The starting design was a 123-residue nanobody modelled against the largely helical bacterial small ribosomal subunit protein uS15.

Target sequence: MAITPDQKKQLIESYRRDDTDTGSPEVQVAILTTRIEYLTRHFQTHSKDHGSRRGLLQLVGQRRRLLKYLRNTDAGRYQTLIGRLGLRR

Starting design: EVQLVESGGGLVQPGGSLTLSCAASGFTYSIGTMAWYRQAPGKKRELVAYIVSLGFTNYMDSVKGRFTISRDNAKNSVYLQMNSLRAEDTAVYYCAKAIWDDTEDYVGIYDYWGQGTLVTVSS

This is the structural model for those sequences.
Amino acid sequence: MAITPDQKKQLIESYRRDDTDTGSPEVQVAILTTRIEYLTRHFQTHSKDHGSRRGLLQLVGQRRRLLKYLRNTDAGRYQTLIGRLGLRR
Amino acid sequence: EVQLVESGGGLVQPGGSLTLSCAASGFTYSIGTMAWYRQAPGKKRELVAYIVSLGFTNYMDSVKGRFTISRDNAKNSVYLQMNSLRAEDTAVYYCAKAIWDDTEDYVGIYDYWGQGTLVTVSS
Repeated sequence: MAITPDQKKQLIESYRRDDTDTGSPEVQVAILTTRIEYLTRHFQTHSKDHGSRRGLLQLVGQRRRLLKYLRNTDAGRYQTLIGRLGLRR
Repeated sequence: EVQLVESGGGLVQPGGSLTLSCAASGFTYSIGTMAWYRQAPGKKRELVAYIVSLGFTNYMDSVKGRFTISRDNAKNSVYLQMNSLRAEDTAVYYCAKAIWDDTEDYVGIYDYWGQGTLVTVSS
């Protein structure tokens, strides 16, 4: 259910902007997107878990803020990222 | 119009193999999490496997090592390779897609389902 250390490492390597990048918006959004998808699956089977619902909404908010920041500061990087993630326009 | 169409079901002997396919159409963009469920006669529908948009997979315990879920984003399709089939795998198999949409205009979860494809494992 939760993202594993190996999965997190794979996401960092796939979305990092360079060998030193561990926390750019691209990396953070990729990790959040995977966590959001895991929690969405949980909700389809455990709809009365209010703690997990709050967690899902917090992750969605975090991703939205990062995407807004990236869109406002670098539209080219933003377009590349949402294309890779399959996010809705 | 959003549609999920399953195919590949049929009659197979124990120990045999089948590949199920699910083609998604009518989606404007997001590919989201794709999943396979199954429902045997008189039983509740159960999750078999899922694959998240970035490629990570998860399986129910009874199918680990026998079933493989994969996706082809260029074709908007998801697959379930079923090997070493057993009588207990007999069921209608359903493809499902969950999309989380969090644009500035709205936030929501959308669930889409196919019509199902029958898999019968019988000697």

Every structure and outcome here reflects a computed view of the interface, and none was measured in the lab. Numbering runs sequentially along each chain, without an antibody scheme.

The binder's CDR2 lay against the target's helices, with Leu54 among target Leu11, Tyr15, Ala30 and Leu85, and Phe56 against target Gln7, Gln10, Leu11 and Thr34. Binder Thr33 and Ser53 hydrogen-bonded to target Glu37, and framework Tyr37 to target Arg41. In CDR3, Trp100 covered a hydrophobic patch, while Asp101 and Asp102 paired with target arginines. CDR1 reached the target's C-terminal loop.

Each candidate was made from, and compared with, the best design up to that point, called the parent sequence.

## Candidate 1: positions 56 and 98

Under p.Phe56Ile/p.Ala98Leu, the interface was predicted to become weaker. Binder Phe56 had rested on target Gln7, Gln10, Leu11 and Thr34, while Ala98 in CDR3 only grazed target Thr40 and Gln44. The candidate could not be placed reliably. Isoleucine may have covered less surface than the flat ring, although the two replacements' effects could not be separated.

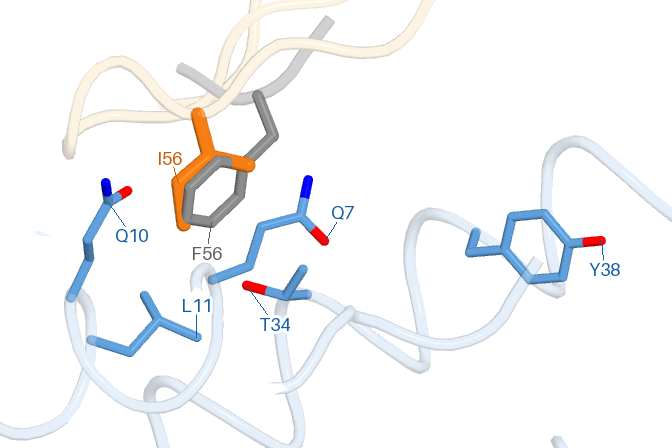
Binder p.Phe56Ile beside target Gln7, Gln10, Leu11, Thr34 and Tyr38, with the old side chain gray, the new one orange and target residues blue. Only one of the repeated predictions is pictured each time, with dashes for its possible hydrogen bonds; the text follows the consensus of the predictions, so the two can differ.

## Candidate 2: positions 29 and 30

With the binder carrying p.Tyr29Asn/p.Ser30Arg, its affinity was expected to hold roughly steady. In CDR1, Tyr29 had leaned on target Gly86 and Leu87, which Asn29 only brushed. However, binder Arg30 made a backbone-to-backbone hydrogen bond with target Gly86, which serine had scarcely reached, and binder Ile31 settled against target Thr33 and Leu87. Gains and losses plausibly cancelled, and the parent sequence was kept.

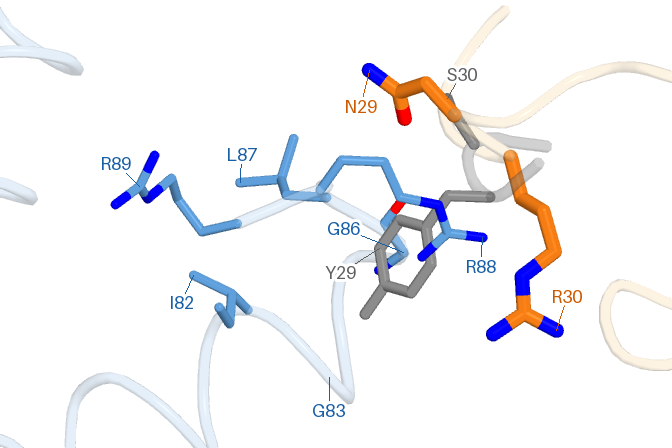
Binder p.Tyr29Asn/p.Ser30Arg near target Gly86, Leu87, Arg88 and Arg89.

## Candidate 3: positions 29 and 54

The replacements p.Tyr29Trp/p.Leu54Asn gave a poorer predicted binder than the parent sequence. Binder Tyr29 had met the target's terminal loop, and Leu54 had filled the pocket formed by target Leu11, Tyr15, Ala30 and Leu85. No dependable pose emerged. Burying a polar amide there was a likely cost, though the bulkier Trp29 may have contributed.

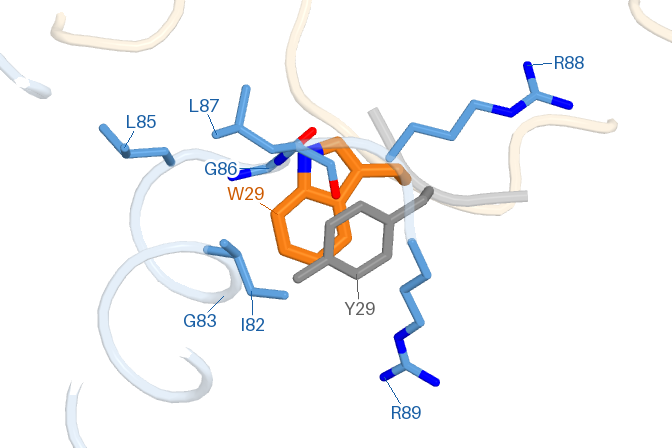
Binder p.Tyr29Trp, overlaid on the parent's pose, near target Gly86, Leu87 and Arg88.

## Candidate 4: positions 30 and 56

Under p.Ser30Gly/p.Phe56Thr, the modelled interface became far weaker. Binder Ser30 had only skimmed target Gly86, whereas Phe56 had spread across target Leu11 and its neighbours. The new contacts were uncertain. Small, polar threonine probably could not replace that packing, and glycine may have loosened CDR1.

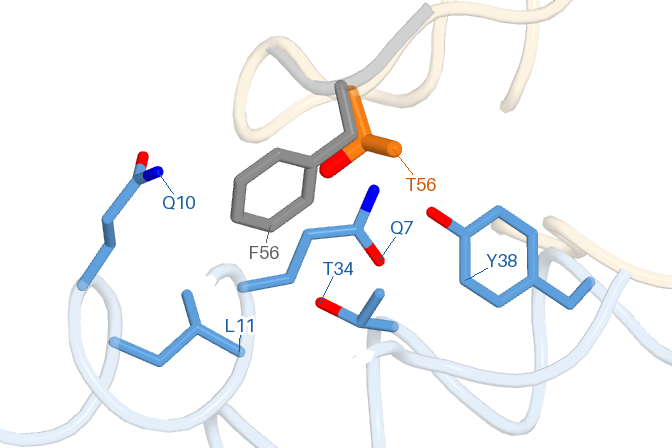
Binder p.Phe56Thr, overlaid on the parent's pose, beside target Gln7, Gln10, Leu11 and Thr34.

## Candidate 5: positions 56 and 100

When the binder carried p.Phe56Thr/p.Trp100Val, its predicted affinity fell. This removed both the CDR2 ring lying on target Leu11 and the CDR3 indole covering target Ile36, Leu56 and Val60. The complex had no trustworthy arrangement, perhaps because the short, branched side chains left both patches poorly covered.

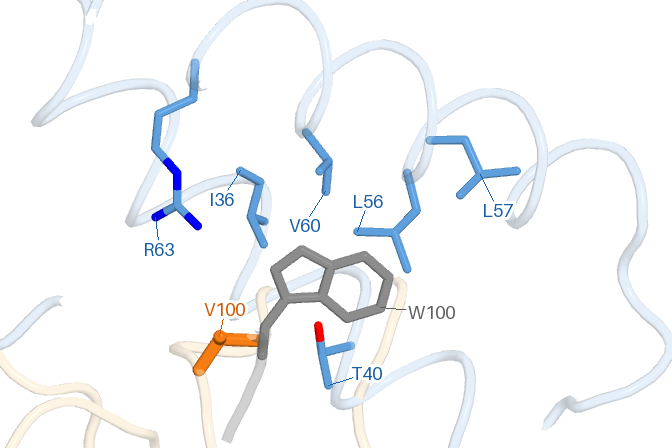
Binder p.Trp100Val, overlaid on the parent's pose, near target Ile36, Leu56, Leu57 and Val60.

## Candidate 6: positions 97 and 98

The replacements p.Lys97Ala/p.Ala98Leu gave a far better predicted binder than the parent sequence. At the base of CDR3, Ala98 had hardly reached target Thr40 and Gln44, whereas Leu98 sat against Thr40. Binder position 97 made no lasting contact either way, and binder Trp100 lost its contact with target Val60. The longer leucine plausibly filled a gap, although neither replacement was tested alone. Both were carried forward.

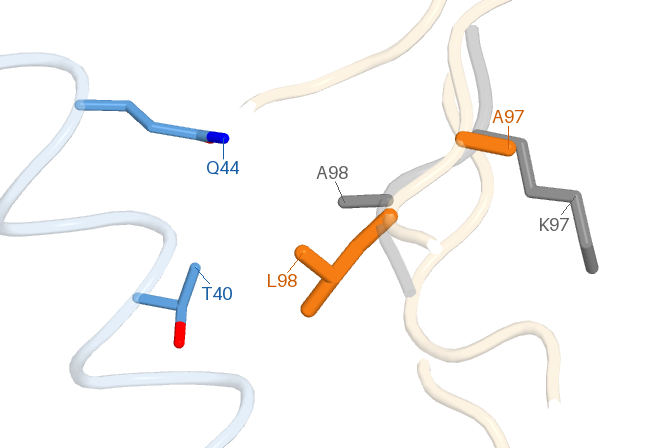
Binder p.Lys97Ala/p.Ala98Leu with target Thr40 and Gln44.

## Candidate 7: positions 56 and 100

Under p.Phe56Tyr/p.Trp100Tyr, the interface was computed to become far weaker. In the parent, binder Phe56 held its usual patch, and Trp100 lay against target Ile36, Glu37 and Arg63. The candidate's placement was unreliable, so keeping both positions aromatic seemed insufficient. The added hydroxyl at 56 may have fitted badly, or the smaller ring at 100 may have covered too little.

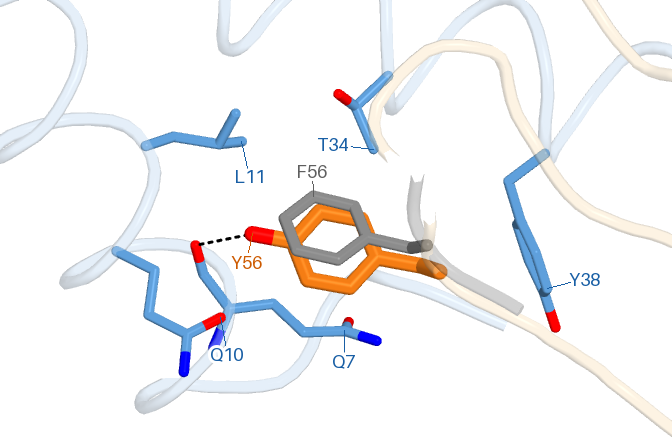
Binder p.Phe56Tyr beside target Gln7, Gln10, Leu11, Thr34 and Tyr38.

## Candidate 8: positions 32 and 53

With the binder carrying p.Gly32Arg/p.Ser53His, its affinity was expected to fall sharply. Ser53 in CDR2 had hydrogen-bonded to target Glu37 through both backbone and side chain, with Gly32 of CDR1 just alongside. No clear binding geometry remained. Larger side chains probably crowded the carboxylate, and the serine hydroxyl that had held it was gone.

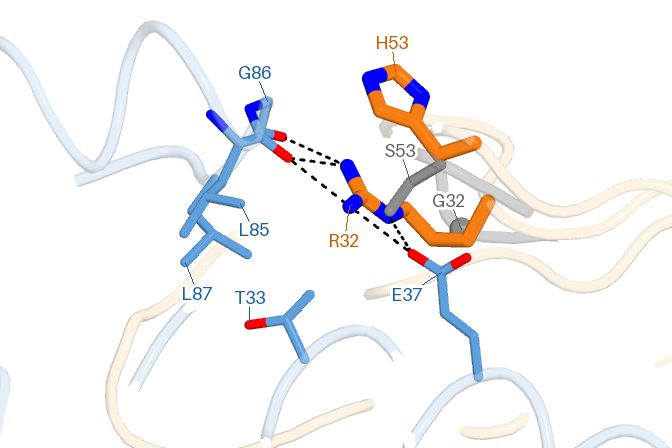
Binder p.Gly32Arg/p.Ser53His near target Thr33, Glu37, Leu85 and Leu87.

## Candidate 9: positions 54 and 111

The replacements p.Leu54Asp/p.Asp111His gave a far poorer predicted binder than the parent sequence. Binder Leu54 had occupied the hydrophobic pocket, while Asp111 in CDR3 had formed a salt bridge with target Arg41 and a hydrogen bond with target Gln44. The pose was left unresolved. Stripping water from a carboxylate at 54 and losing the negative charge at 111 could each have been costly.

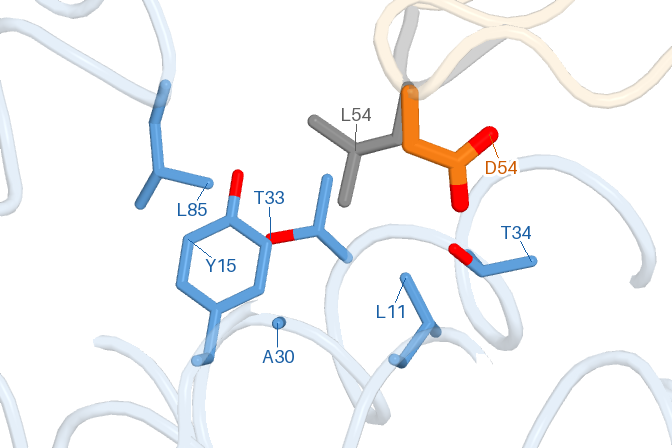
Binder p.Leu54Asp, overlaid on the parent's pose, among target Leu11, Tyr15, Ala30 and Leu85.

## Candidate 10: positions 32 and 50

Under p.Gly32Ala/p.Tyr50Ala, the predicted interface became much weaker. Binder Gly32 had sat at the edge of target Glu37, and Tyr50 in CDR2 had rested on target Tyr38. The candidate could not be positioned with confidence. Alanine at 50 presumably gave up the ring-to-ring packing, and even a methyl at 32 may have been too much.

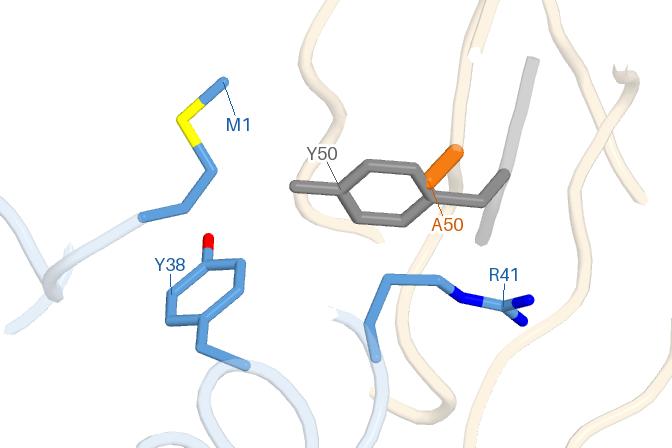
Binder p.Tyr50Ala near target Met1, Tyr38 and Arg41.

## Candidate 11: positions 50 and 110

When the binder carried p.Tyr50Asn/p.Tyr110Ala, its computed affinity fell. Binder Asn50 gave up tyrosine's contact with target Tyr38 and only brushed target Arg41, while binder position 110 had no stable contact before or after. The hydrogen bond from binder Tyr37 to target Arg41 disappeared, as did binder Trp100's contact with target Glu37. New packing of binder Phe27 on target Arg88 apparently did not compensate.

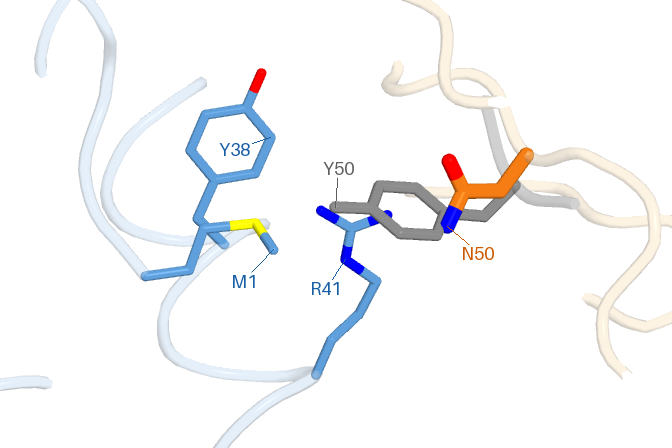
Binder p.Tyr50Asn near target Met1, Tyr38 and Arg41.

## Candidate 12: positions 33 and 111

The replacements p.Thr33Asn/p.Asp111Ser were predicted to make a poorer binder than the parent sequence. In CDR1, Asn33 exchanged threonine's hydrogen bonds with target Glu37 for bonds to that residue's backbone and to target Arg41. Binder Ser111 kept a hydrogen bond to target Gln44 but lost the Arg41 salt bridge. Contacts also appeared elsewhere, including binder Leu47 against Arg41, so the original bonds to charged groups may have been worth more than the additions.

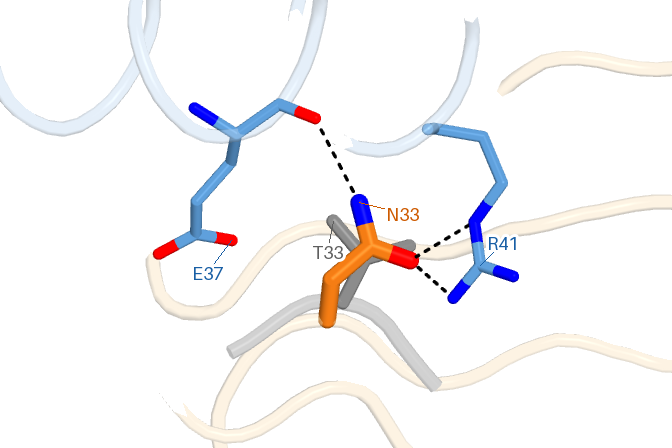
Binder p.Thr33Asn with target Glu37 and Arg41.

## Candidate 13: positions 97 and 110

Under p.Ala97Lys/p.Tyr110Lys, the interface was predicted to become stronger. Neither CDR3 position touched the target consistently, before or after. Elsewhere, binder Tyr29 and Ile31 gained packing against target Leu87, Ile31 formed a backbone-to-backbone hydrogen bond with target Gly86, and binder Trp100 left target Glu37. The effect seemed indirect, and the contacts did not reveal its route. This became the parent sequence, with the original Lys97 restored and Leu98 retained.

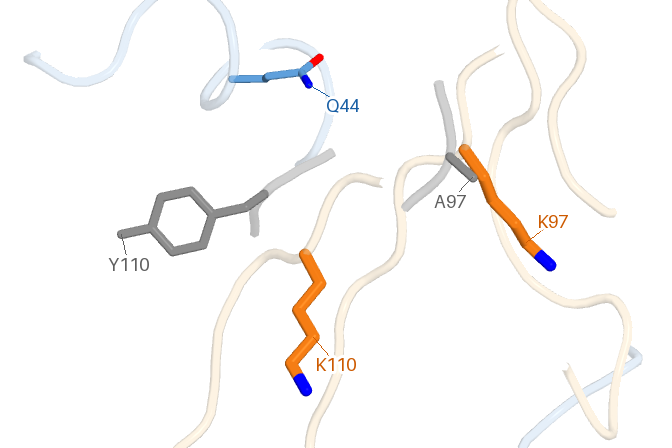
Binder p.Ala97Lys/p.Tyr110Lys with target Gln44.

## Candidate 14: positions 54 and 100

With the binder carrying p.Leu54Trp/p.Trp100Leu, its affinity was expected to drop steeply. Binder Leu54 had fitted its pocket, and Trp100 had covered target Ile36, Leu56, Leu57 and Val60. The swap preserved overall composition but yielded no credible pose. Shape probably mattered, with the indole too large for the pocket, leucine too small for the patch, or both.

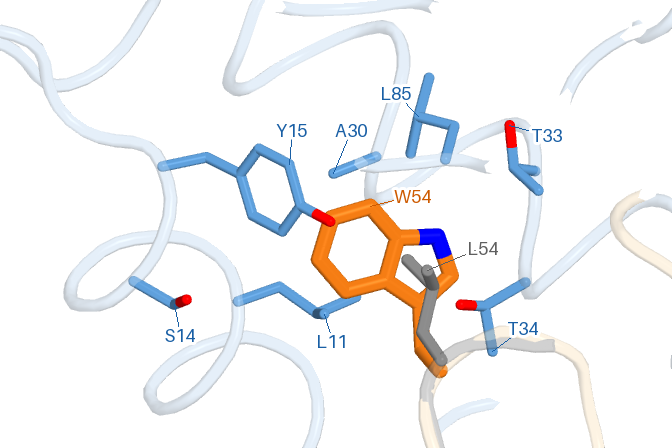
Binder p.Leu54Trp, overlaid on the parent's pose, among target Leu11, Tyr15, Ala30 and Leu85.

## Candidate 15: positions 33 and 54

The replacements p.Thr33Lys/p.Leu54Lys gave a far poorer predicted binder than the parent sequence. Binder Thr33 had hydrogen-bonded to target Glu37, and binder Leu54 had sat among mostly nonpolar side chains. The lysines' contacts could not be established. Despite its complementary charge, lysine may have been too long at 33, and at 54 it would have brought charge into the pocket.

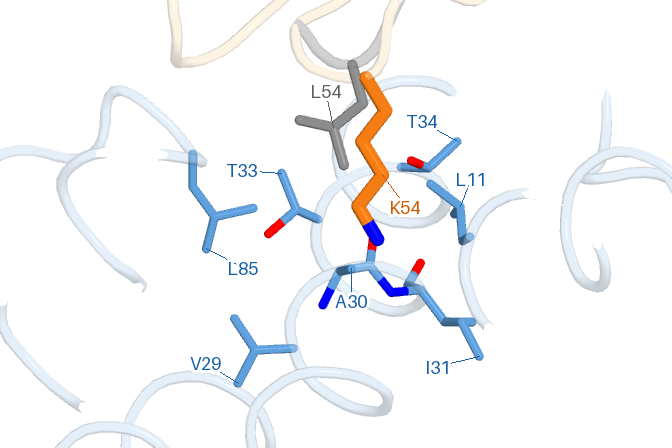
Binder p.Leu54Lys, overlaid on the parent's pose, among target Leu11, Ala30, Thr34 and Leu85.

## Candidate 16: positions 34 and 106

Under p.Met34Tyr/p.Tyr106Glu, the modelled interface became stronger. Neither position 34 in CDR1 nor 106 in CDR3 made a persistent target contact in either form. Binder Asp102 gained a salt bridge with target Arg64 and binder Ile109 reached target Gln44, while binder Thr33 lost its backbone bond to target Glu37. Altered loop support or added negative charge near a basic target might have helped, but direct contacts did not explain the result. Both replacements were kept.

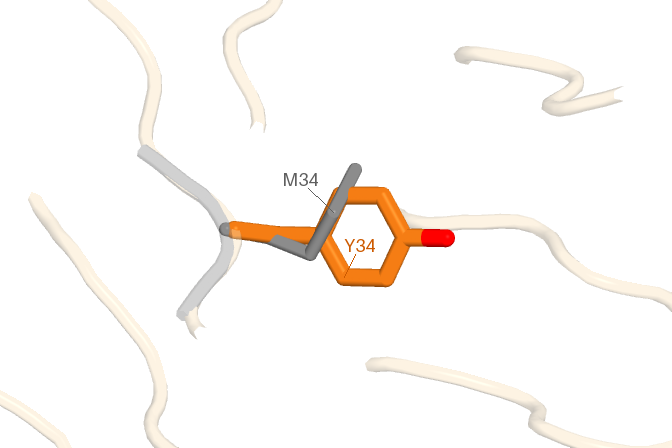
Binder p.Met34Tyr, with no target residue near enough to be drawn.

## The resulting design and the target's preferences

Candidate 16 was the best overall and was predicted to bind far better than the start, from which it differed by p.Met34Tyr/p.Ala98Leu/p.Tyr106Glu/p.Tyr110Lys.

Final design: EVQLVESGGGLVQPGGSLTLSCAASGFTYSIGTYAWYRQAPGKKRELVAYIVSLGFTNYMDSVKGRFTISRDNAKNSVYLQMNSLRAEDTAVYYCAKLIWDDTEDEVGIKDYWGQGTLVTVSS

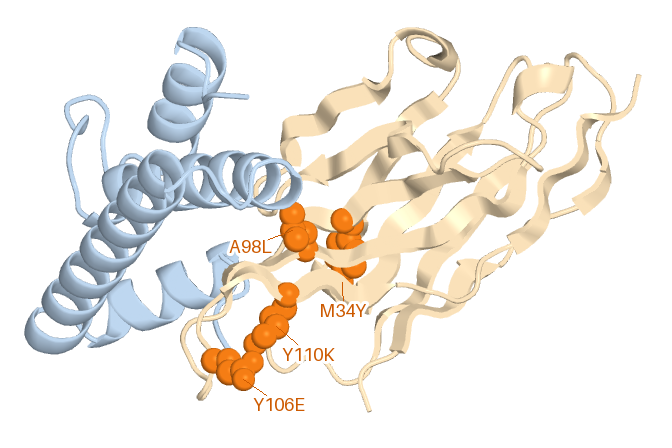
The whole final complex, with the target pale blue, the binder pale orange and side chains that differ from the start as orange spheres.

Replacements always came in pairs, so preferences at single positions remain inferences. The predictions favored hydrophobic side chains matched in size to each site: binder Leu54 in the pocket of target Leu11, Tyr15, Ala30 and Leu85, Phe56 across target Gln7, Gln10, Leu11 and Thr34, and Trp100 over target Leu56, Leu57 and Val60. They also favored the ring of binder Tyr50 against target Tyr38, and binder Leu98 and Ile109 against target Thr40 and Gln44.

Around target Glu37, the preference was for small residues offering hydrogen bonds, namely binder Gly32, Thr33 and Ser53. The best model also linked binder Tyr37 to target Arg41, binder Asp102 to target Arg64, and the CDR1 backbone to target Gly86.

The predictions argued against polar, charged or oversized residues at binder position 54, shrinking or altering the rings at 50, 56 and 100, crowding target Glu37, and removing the binder's acid at 111. They favored leaving that core intact while varying positions that had little or no contact with the target.